# Shaping a minibinder against an FAD-dependent oxidoreductase

The binder covers the edge of a β-sheet, and a neighbouring hydrophobic patch bordered by lysines, on an FAD-dependent oxidoreductase from the Terrabacteria group.

Target sequence: MDSTQKNMPVAIIGGGPVGLVAAAHLVKKGEKFVLFEAGDTIGSSMLKWGHVRMFSPWKYNVDKEAKELLTEAGWTSPAEEDLPTGRELVEKYLLPLSNLSGIKKNVFTRAKVVGVAKKASTNSKLNGERMSLFRSM

Starting minibinder, 71 residues: NSFIIKLKVKDEPDALDQLLRMASIFLGEEEEEEEEEEEELEIIKAVSSGGNASTPIRYENGVFTLRVKQN

Predicted complex (target, then binder):
């Protein structure tokens, strides 16, 4: 296993609730990750429905692992029985989560994934290239 | 298993900072309190030159090519 494999991050595509919760879980596991959001801000897709009130109260919208990280950083949960709007979910939950120190530097907005391809694994053999150890850039 | 992601980033005032942040993650460099402009230029050149085929991050003509792993 080469050093490229050890440094390879998990990619999370999308800066909505699912993506940011995945980031929180990876933080808890100590895994390297990057998160890409095509829009200008975290939760940009949810903001299109920002005025719509959800049918589920806060207690069902806030992930347990995300809540632990947020609480350690001084976040105060909204009232658990209140029904958030889409905008409230972004402003009171997703943005604070995205700004946690373990997550903020791994989030890239205005970054659109335009292609994904699976790469076949090449074990110990060179695929026309030499193995590189501790090269700068 | 690994994946290749093509990523298009809008030109913004902070695009350089985003490039440097991304490069530090993919290349395994931790942040340095004493960053040098010369070191930053070397990173930009290496990433922008296209590197070799095993390079985990490349940047050319507004598009990043990134090697990522399956969760």
């Amino acid at each position: 296993m080469d050093s490229t494999q050890k440094n390879m991050p998990v990619a999370i595509i999308g800066g909505g609730p699912v993506g940011l919760v995945a980031a929180a879980h990876l933080v808890k596991k100590g895994e390297k990750f990057v998160l890409f959001e095509a829009g200008d801000t975290i939760g940009s897709s949810m903001l299109k429905w920002g005025h719509v009130r959800m049918f589920s109260p806060w207690k069902y919208n806030v992930d347990k692992e995300a809540k632990e990280l947020l609480t350690e950083a001084g976040w105060t949960s909204p009232a658990e029985e209140d029904l958030p709007t889409g905008r409230e979910l972004v402003e009171k939950y997703l943005l604070p989560l995205s700004n946690l120190s373990g997550i903020k530097k791994n989030v890239f907005t205005r970054a659109k994934v335009v292609g994904v391809a699976k790469k076949a694994s090449t074990n110990s053999k060179l695929n026309g290239e030499r193995m590189s150890l501790f090269r700068s850039m | 298993n690994s994946f290749i992601i093509k990523l298009k980033v809008k030109d913004e005032p902070d695009a350089l900072d985003q490039l440097l942040r991304m490069a530090s993650i993919f290349l395994g460099e931790e942040e340095e309190e004493e960053e040098e402009e010369e070191e930053e230029l070397e990173i930009i050149k290496a990433v922008s030159s296209g590197g070799n085929a095993s390079t985990p991050i490349r940047y050319e003509n507004g598009v990043f090519t990134l090697r990522v792993k399956q969760n």

All structures and binding effects here are computed, not measured in a laboratory. Each variant is made from the template, meaning the best design so far, and mutations always refer to the binder.

## Phe3Met/Gln18Asp/Lys69Leu

Q: How is Phe3Met/Gln18Asp/Lys69Leu predicted to fare compared with the starting design?

A: Far worse, so it is dropped. In the template, binder Phe3 rests against target Lys118 and binder Gln18 against target Phe108, while Lys69 in the binder's third strand forms a salt bridge with target Glu31. Leucine cannot keep that bridge, but the variant has no reliable modelled placement, so the cause stays open.

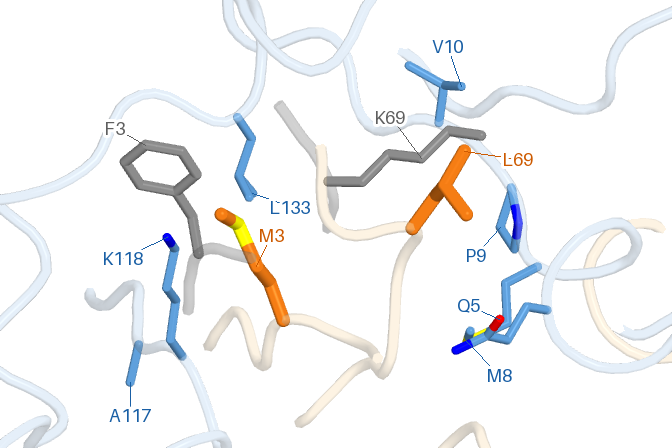
Lys69Leu and Phe3Met near target Met8, Val10 and Lys118, with old side chains gray, new ones orange and target residues blue. Each close-up shows one of several predicted models, with close polar atoms joined by dashes; the text follows the consensus of the predictions, so the two can differ.

## Leu7Val

Q: What's the predicted binding outcome of Leu7Val?

A: An improvement, and this becomes the template. Leu7, in the binder's first strand, touches target Phe36, Ala111, Lys112 and Val113. Valine keeps only the first two, while binder Ile5 shifts from target Val113 to Phe36 and Val116. A compact, β-branched residue may let the strand settle better.

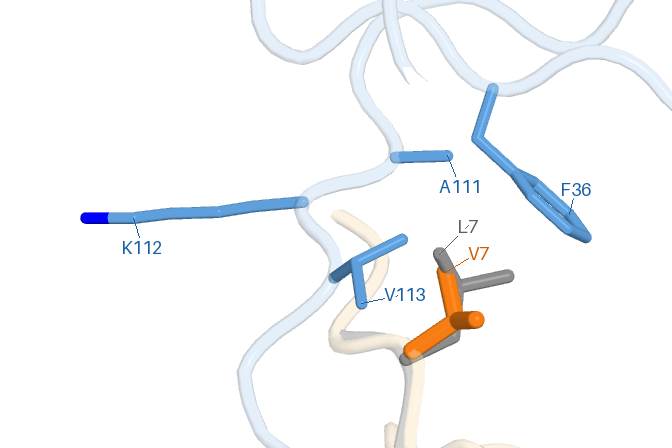
Leu7Val beside target Phe36, Ala111, Lys112 and Val113.

## Ile4Leu/Ile25Leu/Phe26Trp

Q: What consequence does Ile4Leu/Ile25Leu/Phe26Trp have for binding?

A: Predicted binding becomes much weaker, and the template stays. Binder positions 4 and 26 keep their partners. In the binder's helix, Leu25 retains target Asn106 and Phe108 but loses Pro9, Val34 and Lys32, including a backbone hydrogen bond. That loss may matter, though no mutation is isolated.

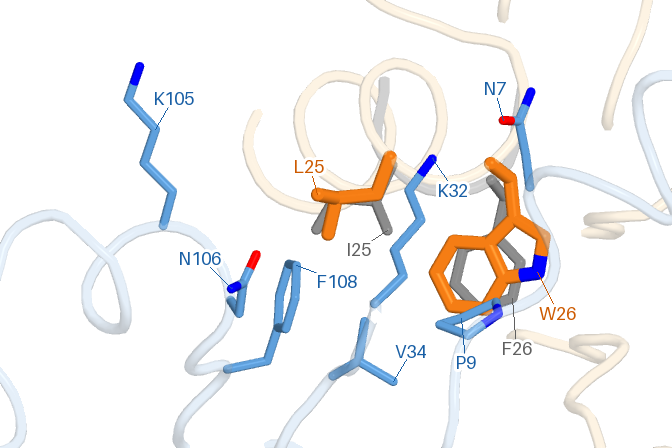
Ile25Leu and Phe26Trp near target Pro9, Val34 and Phe108.

## Phe3Ile/Lys8Glu/Gln18Thr

Q: What does Phe3Ile/Lys8Glu/Gln18Thr do to binding?

A: It enhances predicted binding, and all three mutations carry forward. Binder Thr18 sits against target Phe108, which glutamine only grazes in the template, while binder Ile3 gives up target Lys118. Binder Glu8 keeps the backbone bond to target Lys112, and its negative charge may suit that neighbour. The credit cannot be divided.

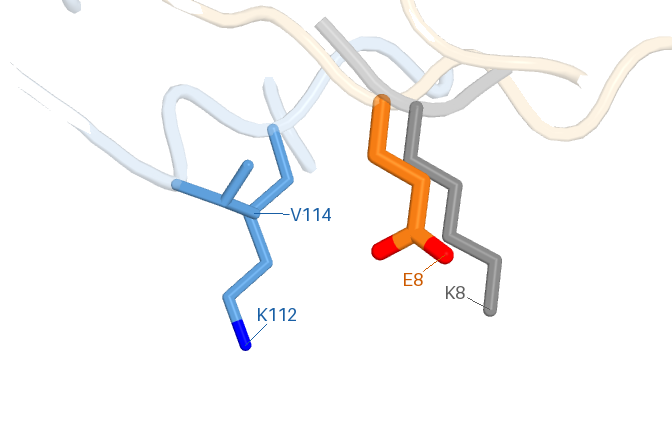
Lys8Glu beside target Lys112 and Val114.

## Ile5Val

Q: Does Ile5Val impair binding to the target?

A: No, predicted binding is about the same, and the template keeps isoleucine. The shorter strand residue touches target Val113 instead of Phe36, and binder Glu8 loses its contact with target Val114. Either β-branched side chain seems acceptable.

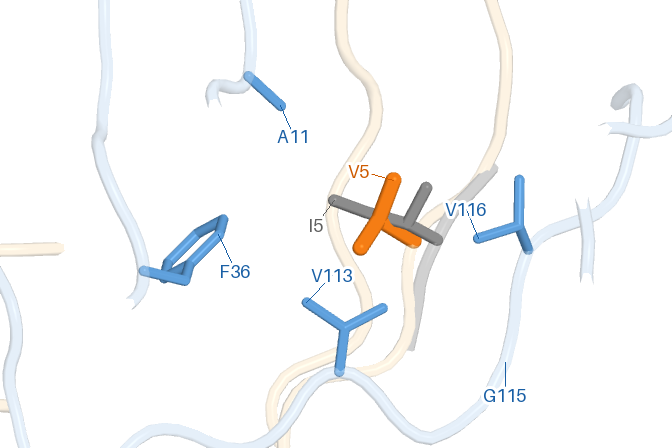
Ile5Val among target Phe36, Val113 and Val116.

## Phe26Leu

Q: Can you tell whether Phe26Leu damages the interface?

A: Yes, binding is expected to suffer greatly, so phenylalanine stays. From the binder's helix, Phe26 spans target Pro9 and Val34, whereas leucine reaches only Pro9. Binder Ile25 also loses its backbone bond to target Lys32. The broad ring probably fills this patch and steadies the helix.

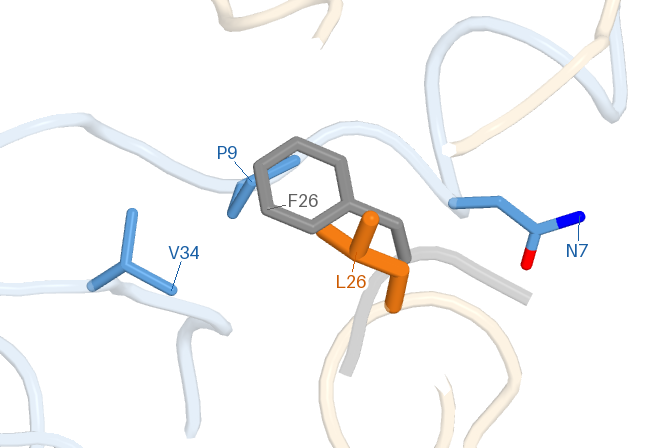
Phe26Leu beside target Asn7, Pro9 and Val34.

## Ile3Phe/Arg21Asp

Q: How does Ile3Phe/Arg21Asp fare compared with the template?

A: It is predicted to fare worse and is set aside. Binder Phe3 gains packing against target Val116, Lys118 and Leu133. In the binder's helix, however, Asp21 lacks arginine's hydrogen bonds to the backbone of target Lys105 and Val107. Their loss plausibly outweighs the added packing.

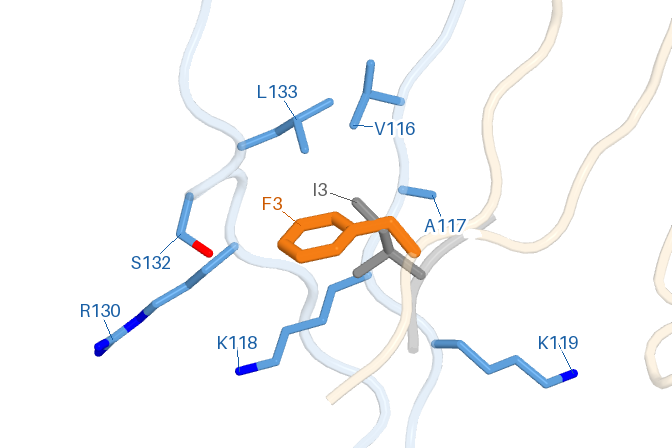
Ile3Phe near target Val116, Lys118 and Leu133.

## Lys6Arg/Val7Leu/Gln70Glu

Q: What's the computed binding outcome of Lys6Arg/Val7Leu/Gln70Glu?

A: A reduction, so the template stands. Binder Arg6 keeps its backbone bonds, and binder Glu70 adds a salt bridge to target Lys118. With leucine back at position 7, binder Ile5 returns from target Phe36 to Val113. Undoing the earlier valine gain is the likeliest explanation.

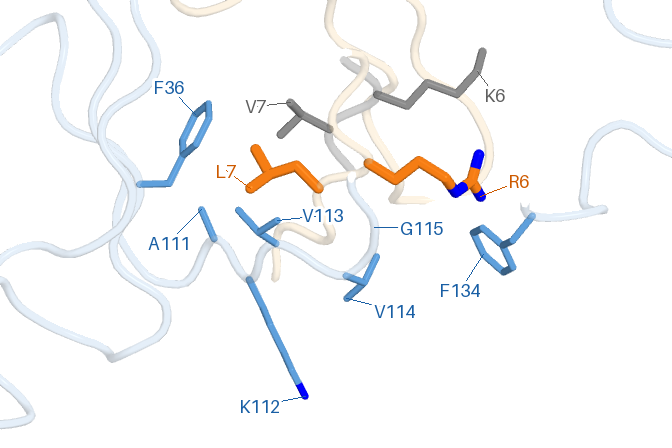
Lys6Arg and Val7Leu near target Phe36, Val113 and Gly115.

## Phe26Leu/Glu60Lys

Q: What consequence does Phe26Leu/Glu60Lys have for binding?

A: Modelled binding becomes much weaker, and neither mutation is kept. Position 60, in the binder's second strand, has no lasting target contact with either charge. Binder Leu26 again loses target Val34, and its effect alone is probably enough to explain the result.

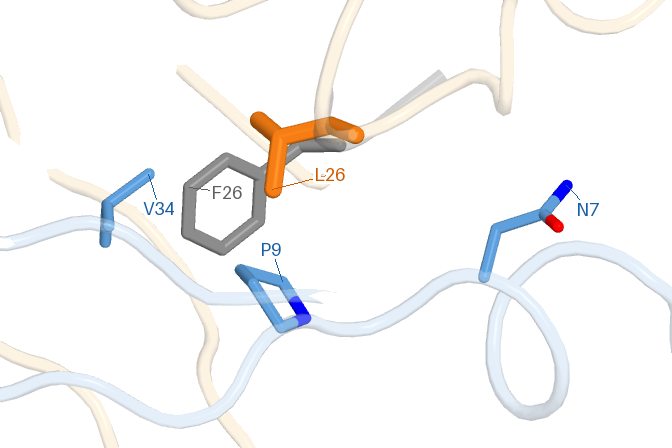
Phe26Leu with target Asn7, Pro9 and Val34.

## Glu35Tyr/Ala53Glu

Q: What does Glu35Tyr/Ala53Glu do to binding?

A: It enhances predicted binding and becomes the template. Both positions lie in binder loops. Position 35 makes no stable target contact before or after, and Glu53 merely brushes target Lys119. Charge attraction may help, but the contacts do not really explain the gain.

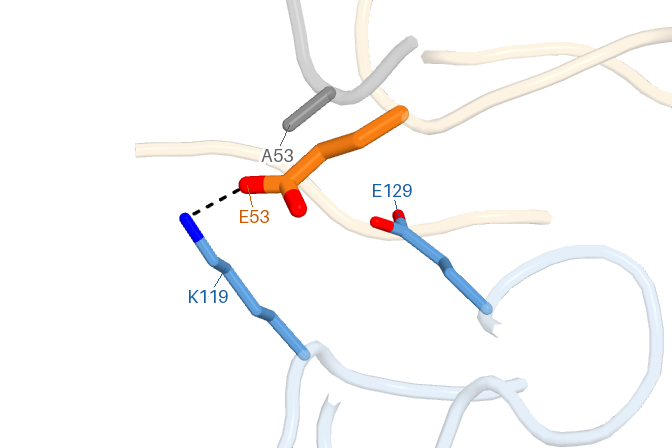
Ala53Glu near target Lys119 and Glu129.

## Phe26Leu

Q: Does Phe26Leu impair binding once Tyr35 and Glu53 are in the template?

A: Yes, predicted binding is severely impaired, and the variant is dropped. Binder Leu26 gains a backbone bond to target Lys32 but loses Val34. Binder Ile25 trades target Pro9 for Val34, apparently without making up for the missing ring.

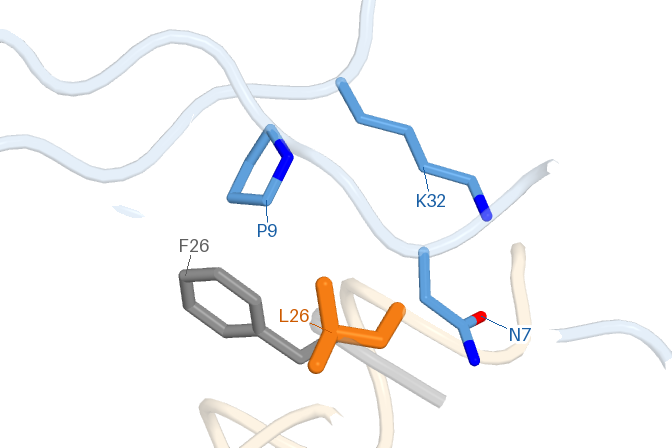
Phe26Leu near target Pro9 and Lys32, with the old binder laid onto the new pose.

## Asn1Val/Arg21Ile

Q: Can you tell whether Asn1Val/Arg21Ile damages the interface?

A: Yes, binding is expected to suffer greatly, and the template stays. Binder Asn1 hardly meets the target, whereas binder Arg21 lies against target Phe108 and donates side-chain hydrogen bonds that isoleucine cannot. This points to position 21, although the variant cannot be placed reliably enough to read its contacts.

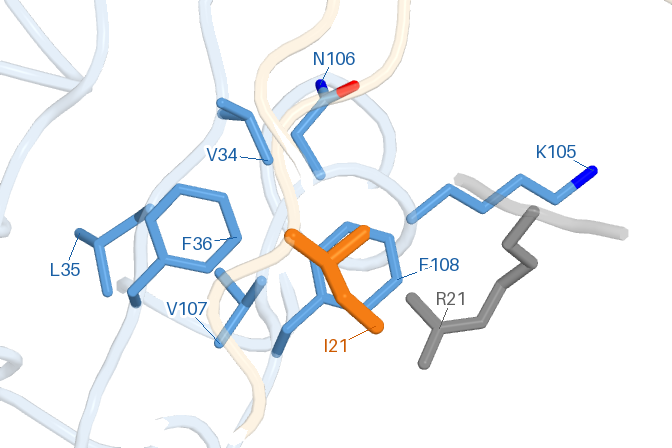
Arg21Ile near target Lys105, Val107 and Phe108, with the variant laid onto the earlier pose.

## Ile4Tyr/Met22Ala

Q: How is Ile4Tyr/Met22Ala predicted to fare compared with the template?

A: Far worse, so it is discarded. Binder Ile4 pairs through its backbone with target Ala117, and Met22 in the binder's helix covers target Phe36 and Phe108. Alanine could leave a hollow by those rings, but the variant's placement is uncertain, and tyrosine may contribute too.

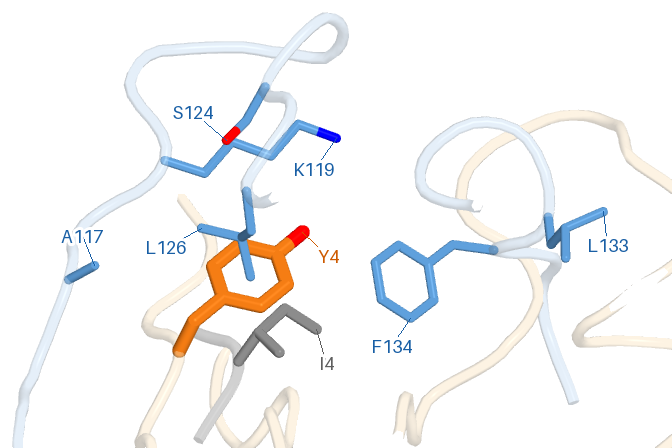
Ile4Tyr near target Ala117, Lys119 and Leu133.

## Glu12Lys/Phe26Trp

Q: What's the predicted binding outcome of Glu12Lys/Phe26Trp?

A: A large reduction, and neither mutation is kept. Lys12, in a binder loop, leans on target Arg110, and binder Trp26 adds target Lys32 to its partners. Yet the binder shifts, its Arg21 and Ile25 losing hydrogen bonds to target Lys105 and Lys32 respectively. Tryptophan may be too bulky, though it is not tested alone.

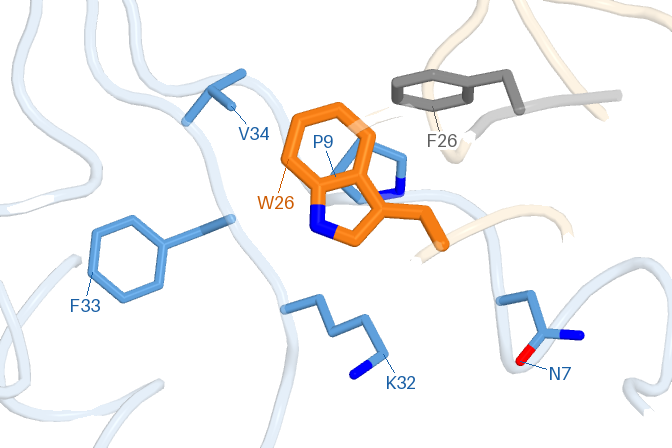
Phe26Trp near target Pro9, Lys32 and Val34, with the old binder laid onto the new pose.

## Lys6Asp/Val9Tyr/Ile25Phe

Q: What consequence does Lys6Asp/Val9Tyr/Ile25Phe have for binding?

A: Computed binding becomes much weaker, so the template stands. Binder Asp6 keeps the strand pairing, while position 9 exchanges target Ala111 for Arg110. Binder Phe25 gains packing on target Lys32, Phe33 and Val34 but leaves Phe108. The larger rings may fit poorly despite their new contacts, though the charge reversal could also matter.

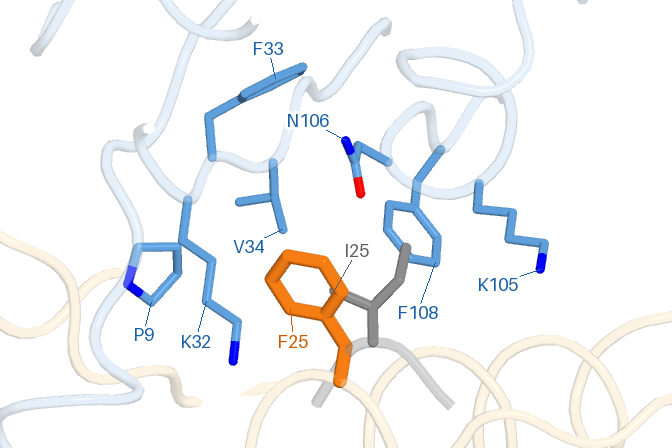
Ile25Phe among target Lys32, Phe33, Val34 and Phe108.

## Met22Ala/Glu31Pro/Thr65Ile

Q: What does Met22Ala/Glu31Pro/Thr65Ile do to binding?

A: It impairs predicted binding and is not kept. Binder Ala22 no longer reaches target Phe36, and binder Ile25 loses target Pro9 and Lys32 while gaining Val34. Pro31, in a binder loop, adds a backbone bond to target Lys105, and binder position 65 has no steady partner. Lost methionine packing is a plausible but unproven cause.

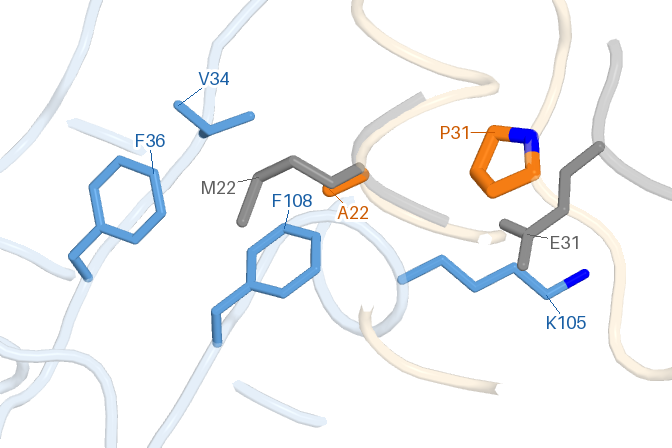
Met22Ala and Glu31Pro near target Phe36, Lys105 and Phe108.

## Phe3Ile/Leu7Val/Lys8Glu/Gln18Thr/Glu35Tyr/Ala53Glu

The best design overall carries these six mutations. It is predicted to bind far better than the start, with a confidently modelled interface.

Final sequence: NSIIIKVEVKDEPDALDTLLRMASIFLGEEEEEEYEEEEELEIIKAVSSGGNESTPIRYENGVFTLRVKQN

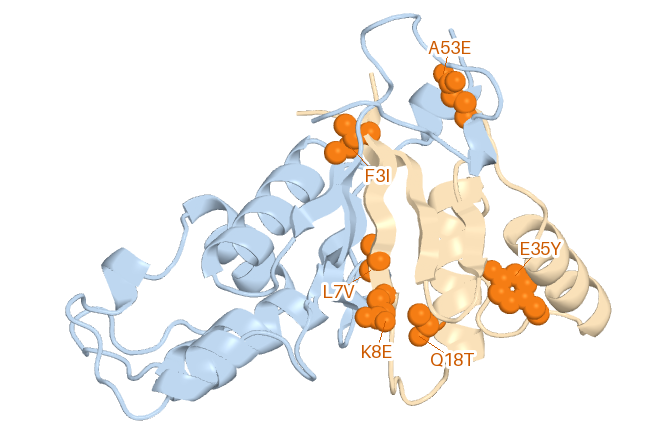
The whole final complex, with the target pale blue, the binder pale orange and side chains that differ from the start as orange spheres.

## What this target wants from a binder

The predictions favor a binder strand whose positions 4, 6 and 8, followed by loop position 10, bond to the target backbone from Ala117 back to Arg110. The intervening binder side chains are compact and hydrophobic: isoleucine or valine at 5, valine rather than leucine at 7, and a retained valine at 9. The binder's third strand adds packing and a salt bridge from its Lys69 to target Glu31.

On the binder's helix, the clearest preference is phenylalanine at 26, spanning target Pro9 and Val34. Combined mutations also suggest keeping binder Arg21 for hydrogen bonds to the target backbone, and binder Met22 and Ile25 for hydrophobic cover around target Phe108. Binder Ile3, Glu8 and Thr18 are favored only as a group, as are Tyr35 and Glu53.

The predictions argue against leucine at binder position 26 and, less certainly, against tryptophan there, alanine at 22 and replacements at 21 or 25. They favor fit over added contacts, since several variants gain partners yet lose predicted binding strength.